User: The target is a Flavobacteriaceae protein containing a secretion system C-terminal sorting domain.

Its sequence is: MKKIYFILLLGFSFMAYAQDTIDFRNLKNEEITGFKLYPNPATADMVYVTTEKNDTKEIRIYDVFGELVLTDRISNKTLDISRLSPGVYVIQVTENKKSINRKLVVK

The starting 70-residue minibinder is: DDSEFDEPVPGDTEQDRLARWILRQAIRRLRRRGLISEAEKEELLRKARAASLDEMEALYNYLREYAKNQ

Here is the predicted structure of the unmutated complex.
């Protein structure tokens, strides 16, 4: 087995790569007034994603290894998550070119 | 139980907290899959606490490539 901890000497990323993975530099949260995501943990097939404006929202959900597992575009407050198995995820919500990232726990 | 590694890191922004959380979950998943030892998990979690955002990203990308090659 390789000694994985020897990588700490190199701190720079070497990336121009796929948009379908998490990029830590892109996890900045912008202001979306009134943003709420509930319930979290989610226990049913849907969650509510609400904002003050409640405009069209683009949804991207990643697993913790950065694989994109769900995309959606919603014009209301309900997001169908029935395709997600139980686990922990990162959800990115974009409304009017502003993005917010949150933990999403599915039970 | 490795919950000590979940304690807040002073000076973290919201971006830092989310990135660090993602990195910890990736490390824990590698352990659950048997791809790293318990000792390796603890060392990686310790490094994840000490890392700057750039270092976290570099480590995360390394772990993703490591997982692919297993």
């Amino acid at each position: 087995m390789k000694k994985i901890y020897f990588i700490l000497l190199l701190g720079f990323s070497f990336m121009a790569y796929a948009q379908d993975t998490i990029d830590f530099r892109n996890l900045k949260n912008e202001e979306i007034t009134g943003f709420k995501l509930y319930p979290n943990p989610a226990t049913a097939d849907m969650v509510y994603v609400t904002t003050e404006k409640n405009d069209t929202k683009e949804i991207r959900i990643y697993d913790v290894f950065g694989e994109l597992v769900l995309t959606d575009r919603i014009s209301n407050k309900t997001l169908d998550i029935s395709r997600l198995s139980p686990g922990v995820y990162v959800i990115q919500v974009t409304e009017n070119k502003k993005s917010i990232n949150r933990k999403l726990v599915v039970k | 139980d490795d919950s000590e590694f979940d304690e807040p890191v002073p000076g973290d922004t919201e971006q830092d907290r989310l990135a660090r959380w993602i990195l910890r979950q990736a490390i824990r998943r590698l352990r659950r899959r048997g791809l790293i030892s318990e000792a390796e998990k603890e060392e990686l979690l310790r490094k994840a606490r000490a890392a700057s955002l750039d270092e976290m990203e570099a480590l995360y990308n390394y772990l993703r490539e490591y997982a692919k090659n297993q």

What is the site like?

Advisor: The binder's first and third helices lie against two target loops, Thr21 to Asn29 and Val64 to Glu67, and against strands bearing Val88, Val90 and Lys103. The site mixes hydrophobic side chains, including Phe24 and Phe65, with charged ones. All structures and binding effects discussed here are computed, not measured.

User: What does Arg29Glu do in the first round?

Advisor: Predicted affinity increases. On helix 1, arginine forms a salt bridge with target Asp63, whereas glutamate rests against target Val64 and Phe65. Arginine may suit this hydrophobic edge poorly despite its charge pairing. The edit is carried forward.

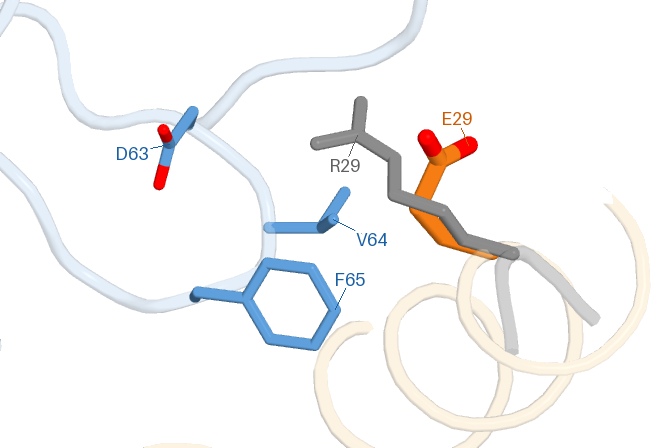
Arg29Glu near target Asp63, Val64 and Phe65, with the old side chain gray, the new one orange and target residues blue. Dashes in these pictures mark polar contacts in a single prediction; some don't hold up in repeat predictions, and the text doesn't count them.

User: What about adding Ala67Leu?

Advisor: It is computed to be favorable and joins the best design so far. Both side chains reach from helix 3 to target Phe65, but the larger leucine probably covers more of the ring.

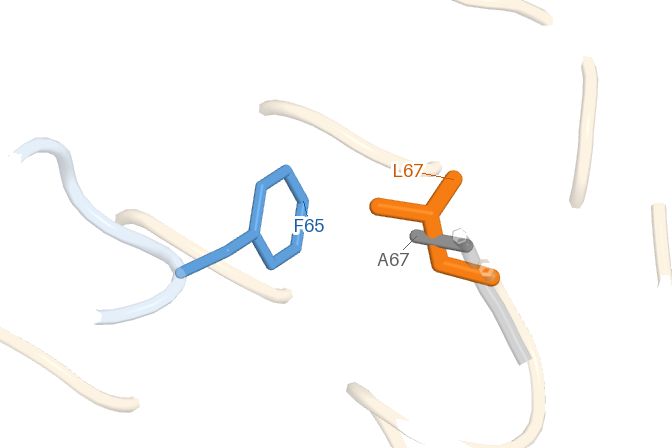
Ala67Leu beside target Phe65.

User: And Asp54Ser together with Met56Ile?

Advisor: Predicted affinity is lower, so the pair is dropped. On helix 3, serine loses the salt bridge to target Arg25. Isoleucine keeps methionine's contact with target Phe24, but binder Leu53 loses its own. Either edit could be responsible.

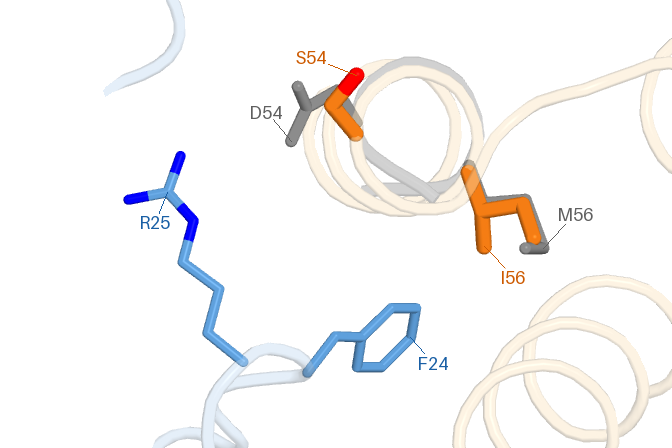
Asp54Ser and Met56Ile with target Phe24 and Arg25.

User: How does Asp54Asn fare alone?

Advisor: Predicted affinity is about the same, and aspartate stays. A hydrogen bond to target Arg25 replaces the salt bridge, suggesting that a negative charge is dispensable here.

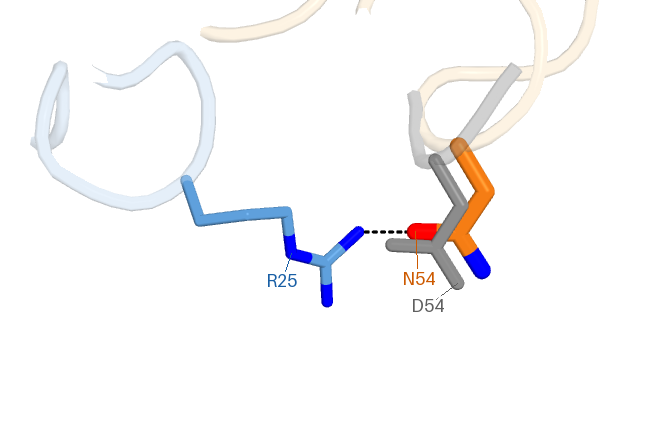
Asp54Asn next to target Arg25.

User: What happens with Glu40Leu and Tyr60Glu?

Advisor: Predicted affinity decreases, and neither is kept. Position 40, on helix 2, has no stable target contact either way. On helix 3, Tyr60 lies against target Phe24, Val64 and Phe65 and hydrogen-bonds to the backbone from Val64 to Gly66. Glutamate instead pairs with target Arg25, and the binder shifts. Losing tyrosine's contacts is the likelier cause, though the round does not isolate it.

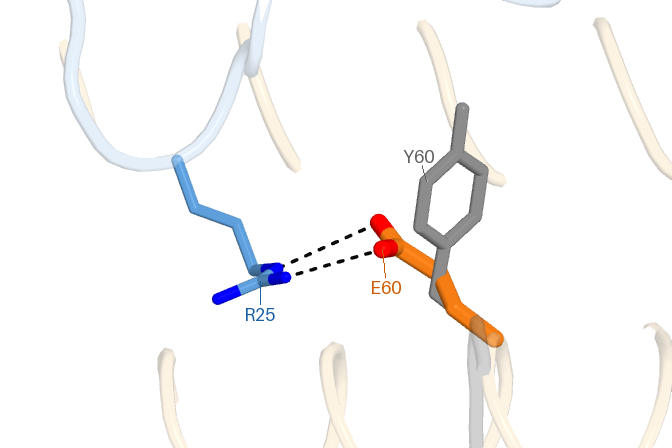
Tyr60Glu near target Arg25, with the old binder overlaid on the new pose.

User: What does Leu30Met do?

Advisor: The edit is computed to be unfavorable, so leucine remains. Both residues touch target Phe65 from helix 1, and the contacts alone do not explain the difference.

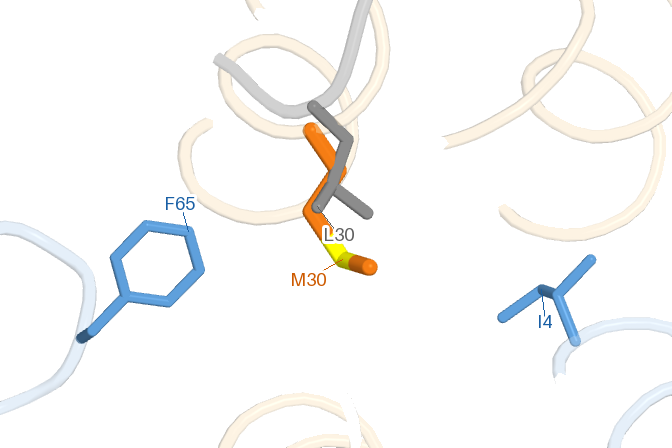
Leu30Met with target Ile4 and Phe65.

User: And Ala26Gly, one helical turn away?

Advisor: Predicted affinity is lower than for the best design so far. Alanine sits against target Phe65, while glycine only grazes it and Val64. Removing the methyl group plausibly loosens the packing, and glycine also tends to destabilize helices. Alanine stays.

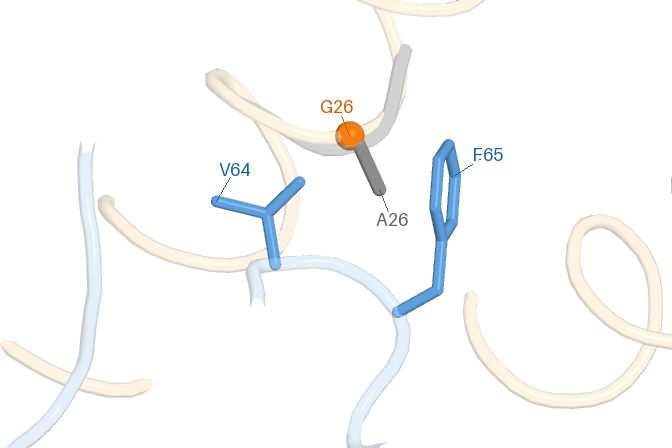
Ala26Gly beside target Val64 and Phe65.

User: What comes of Glu57Asn with Tyr60His?

Advisor: Predicted affinity is higher, and both edits are carried forward. On helix 3, Asn57 removes a negative charge near target Asp23, keeps contact with target Phe24 and hydrogen-bonds to its backbone. His60 still touches both target phenylalanines and retains the hydrogen bond to the Val64 backbone. Elsewhere, binder Asp54 loses its salt bridge. Less repulsion or a better-fitting ring could explain the gain, but their shares are unknown.

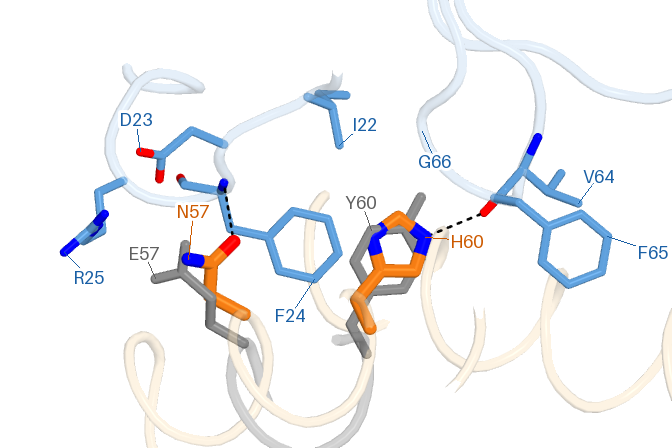
Glu57Asn and Tyr60His among target Asp23, Phe24, Val64 and Phe65.

User: How about Trp21Ser plus Ala26Thr?

Advisor: Predicted affinity hardly changes, and the pair is set aside. On helix 1, tryptophan's packing against target Val88 and Lys103 gives way to a serine hydrogen bond with Lys103. Threonine keeps the contact with target Phe65, touches Val64 and hydrogen-bonds to its backbone. The edits may each be neutral, or they may cancel.

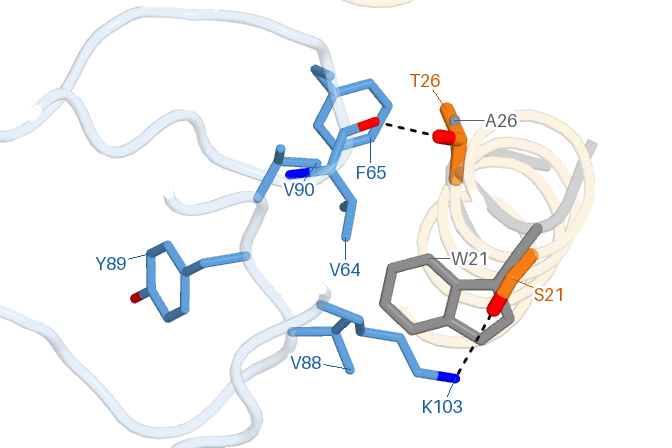
Trp21Ser and Ala26Thr with target Val64, Phe65, Val88 and Lys103.

User: What is the effect of Arg64Met?

Advisor: It is computed to be unfavorable. From helix 3, arginine lies along target Thr21 and Glu67 and hydrogen-bonds to the Phe65 backbone. Methionine only brushes Phe65 and Glu67, and binder Lys68 loses its salt bridge to Glu67. Arginine's reach and polar tip probably both matter, and it is retained.

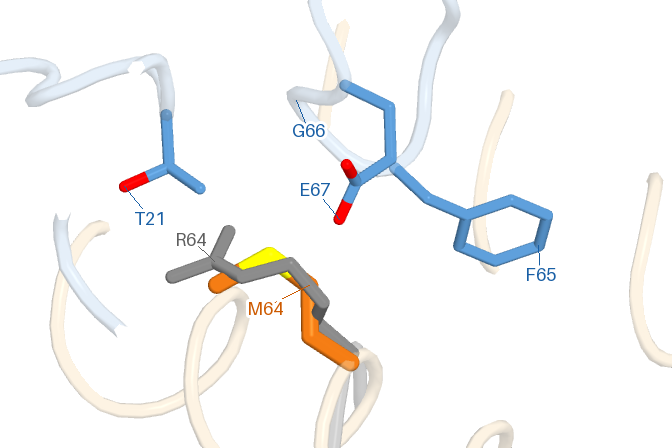
Arg64Met near target Thr21, Phe65 and Glu67.

User: What about His60Ser?

Advisor: Predicted affinity holds roughly level, and histidine stays. Serine touches target Phe24 but gives up the Phe65 contact and the hydrogen bond to the Val64 backbone, so neither appears essential.

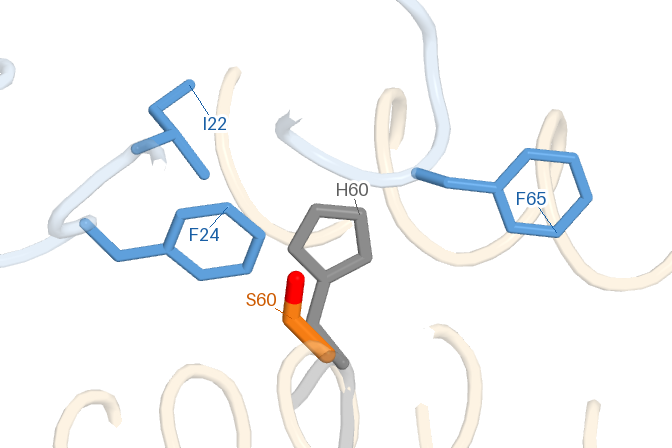
His60Ser with target Ile22, Phe24 and Phe65, the old binder overlaid on the new pose.

User: And His60Phe?

Advisor: Here predicted affinity decreases, and the edit is dropped. Phenylalanine contacts target Phe24, Val64, Phe65 and Gly66 but lacks histidine's hydrogen bond. Serine loses that bond without penalty, so a better inference is that a bulky, wholly nonpolar ring fits poorly beside this backbone.

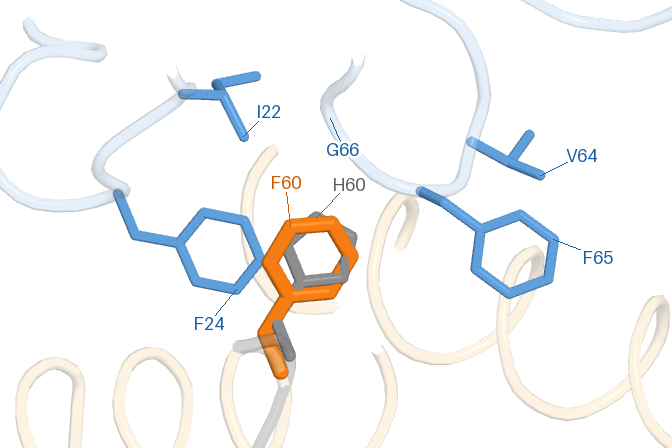
His60Phe among target Phe24, Val64, Phe65 and Gly66.

User: How does Lys68Asn compare?

Advisor: Predicted affinity is essentially unchanged, so lysine remains. Its salt bridge to target Glu67 gives way to a glancing contact, suggesting that this pairing at the end of helix 3 adds little.

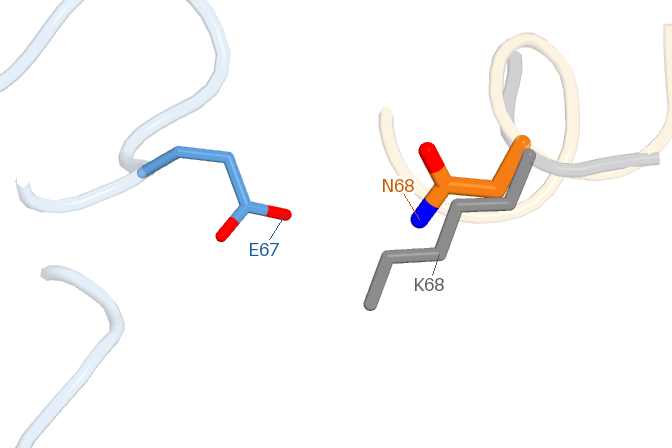
Lys68Asn beside target Glu67.

User: What if Trp21Glu accompanies Lys68Asn?

Advisor: The pair is computed to be about neutral and is not adopted. Glutamate loses tryptophan's contact with target Val88 but stays against Lys103 and forms a salt bridge with it. Asparagine again scarcely reaches target Glu67. A polar partner for Lys103 may be able to stand in for the large ring.

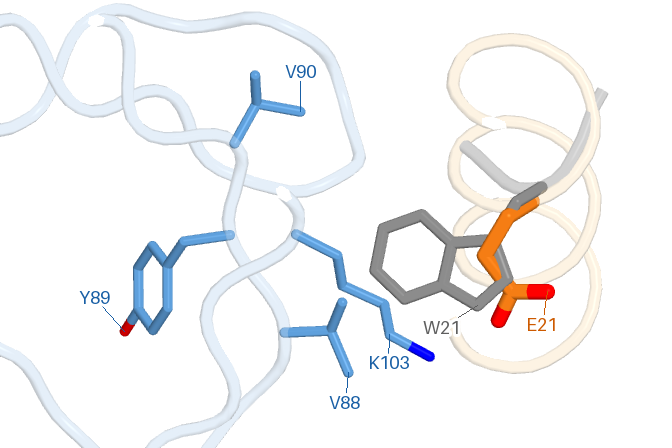
Trp21Glu with target Val88, Tyr89, Val90 and Lys103.

User: What does Glu29Ala do?

Advisor: Predicted affinity stays about level, and glutamate is kept. Alanine touches target Phe65 as glutamate does. The first round's gain may therefore owe more to removing arginine than to adding a negative charge.

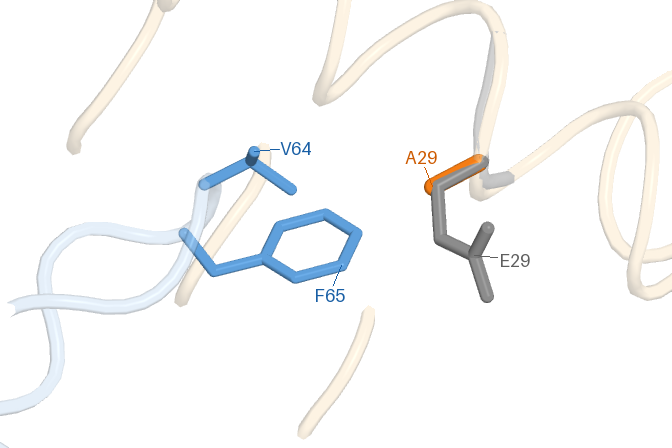
Glu29Ala near target Val64 and Phe65, with the old binder overlaid on the new pose.

User: And Ile22Val?

Advisor: There is little change in predicted affinity, so isoleucine stays. On helix 1, valine keeps the contacts with target Phe24 and Val64 but no longer reaches Val90. Binder Leu18 picks up that contact, perhaps compensating.

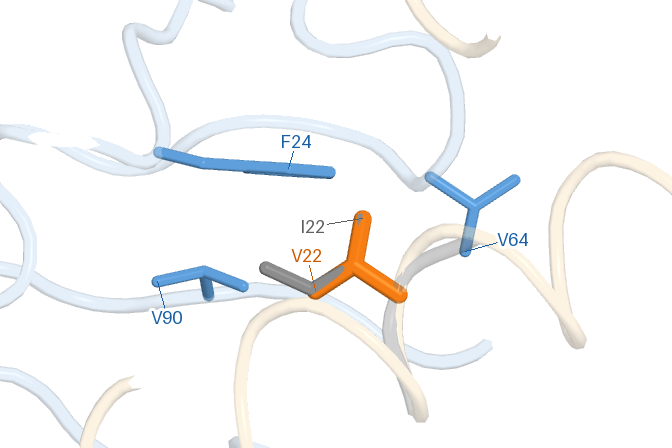
Ile22Val with target Phe24, Val64 and Val90, the old binder overlaid on the new pose.

User: What about Ile22Arg with Leu30Ser?

Advisor: Predicted affinity is far lower, and both are discarded. Arginine takes isoleucine's place among target Phe24, Val64 and Val90, while serine keeps little of leucine's contact with Phe65. The binder shifts: its Gln15 and Leu18 leave target Leu27, and its Arg64 loses the hydrogen bond to the target backbone. A charge in hydrophobic surroundings and reduced cover for Phe65 could both contribute.

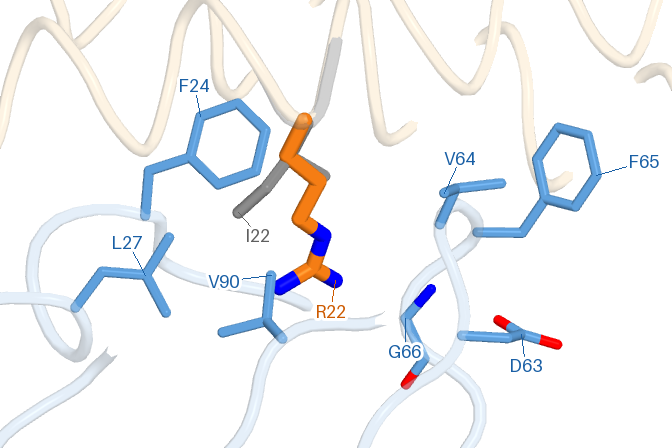
Ile22Arg among target Phe24, Leu27, Val64 and Val90, with the old binder overlaid on the new pose.

User: How does Glu29Val fare?

Advisor: It is computed to be roughly neutral and is not kept. Valine meets target Phe65 just as glutamate and alanine do, which suggests a tolerant position.

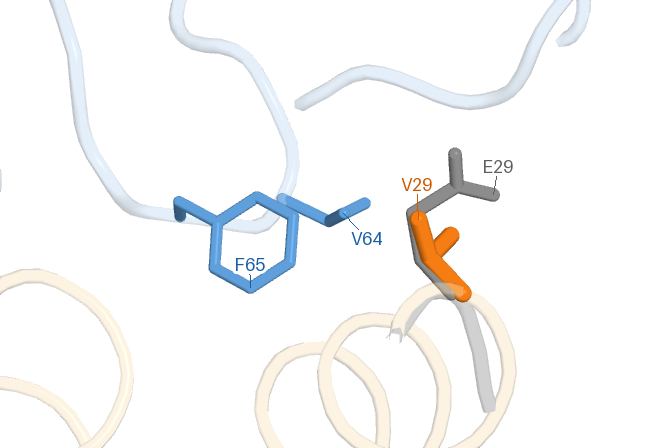
Glu29Val beside target Val64 and Phe65.

User: And Glu43Met with Asn57Glu?

Advisor: Predicted affinity is comparable to that of the best design so far, which stands. Position 43, on helix 2, makes no lasting target contact in either form. Glutamate at 57 restores the like charge near target Asp23 but keeps the packing and backbone hydrogen bond with Phe24. This casts doubt on charge relief as the reason for the earlier paired gain.

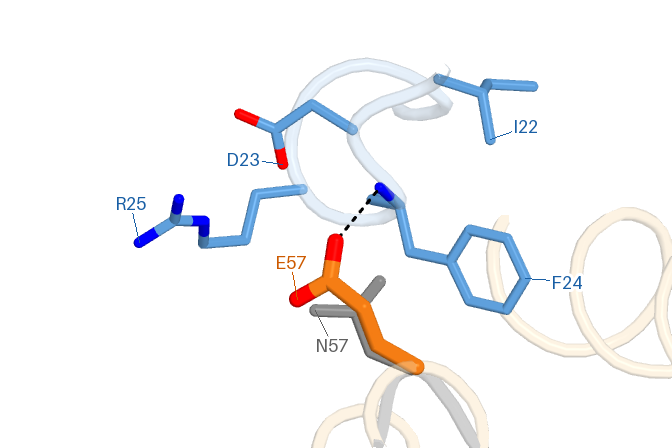
Asn57Glu near target Asp23, Phe24 and Arg25, with the old binder overlaid on the new pose.

User: Which design is best overall?

Advisor: The one carrying Arg29Glu, Glu57Asn, Tyr60His and Ala67Leu. Its predicted affinity is far higher than the starting design's, and its interface is modelled with confidence.

Its sequence is: DDSEFDEPVPGDTEQDRLARWILRQAIRELRRRGLISEAEKEELLRKARAASLDEMNALHNYLREYLKNQ

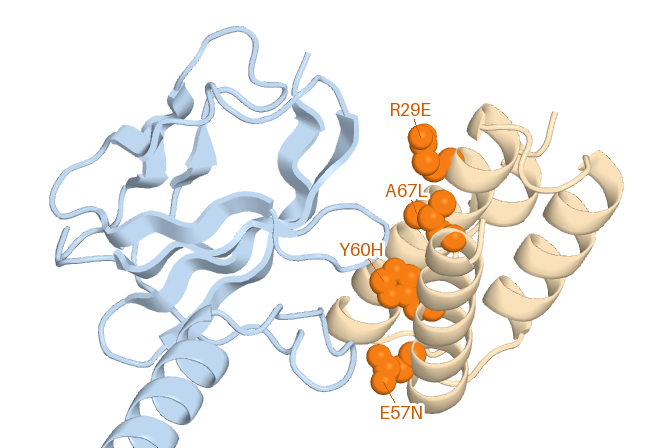
The final complex, with the target pale blue, the binder pale orange and side chains that differ from the start as orange spheres.

User: What does this target want from a binder?

Advisor: The predictions favor hydrophobic cover for its two site phenylalanines. Binder Ala26, Leu30 and Leu67 surround target Phe65, with leucine preferred over methionine at 30 and over alanine at 67. Binder Ala19, Ile22, Leu53 and Met56 meet target Phe24, and valine also serves at 22.

Around that core, binder Gln15, Asn57, His60 and Arg64 hydrogen-bond to the target's loop backbones. The predictions favor arginine over methionine at 64, and histidine or serine at 60. Binder positions 21, 57 and 68 appear to accept other polar residues, 54 accepts asparagine, and 29 takes glutamate, alanine or valine.

On the binder, the predictions argue against arginine at 29, glycine at 26 and phenylalanine at 60. From paired edits only, they also disfavor glutamate at 60, serine at 54 with isoleucine at 56, and above all arginine at 22 with serine at 30.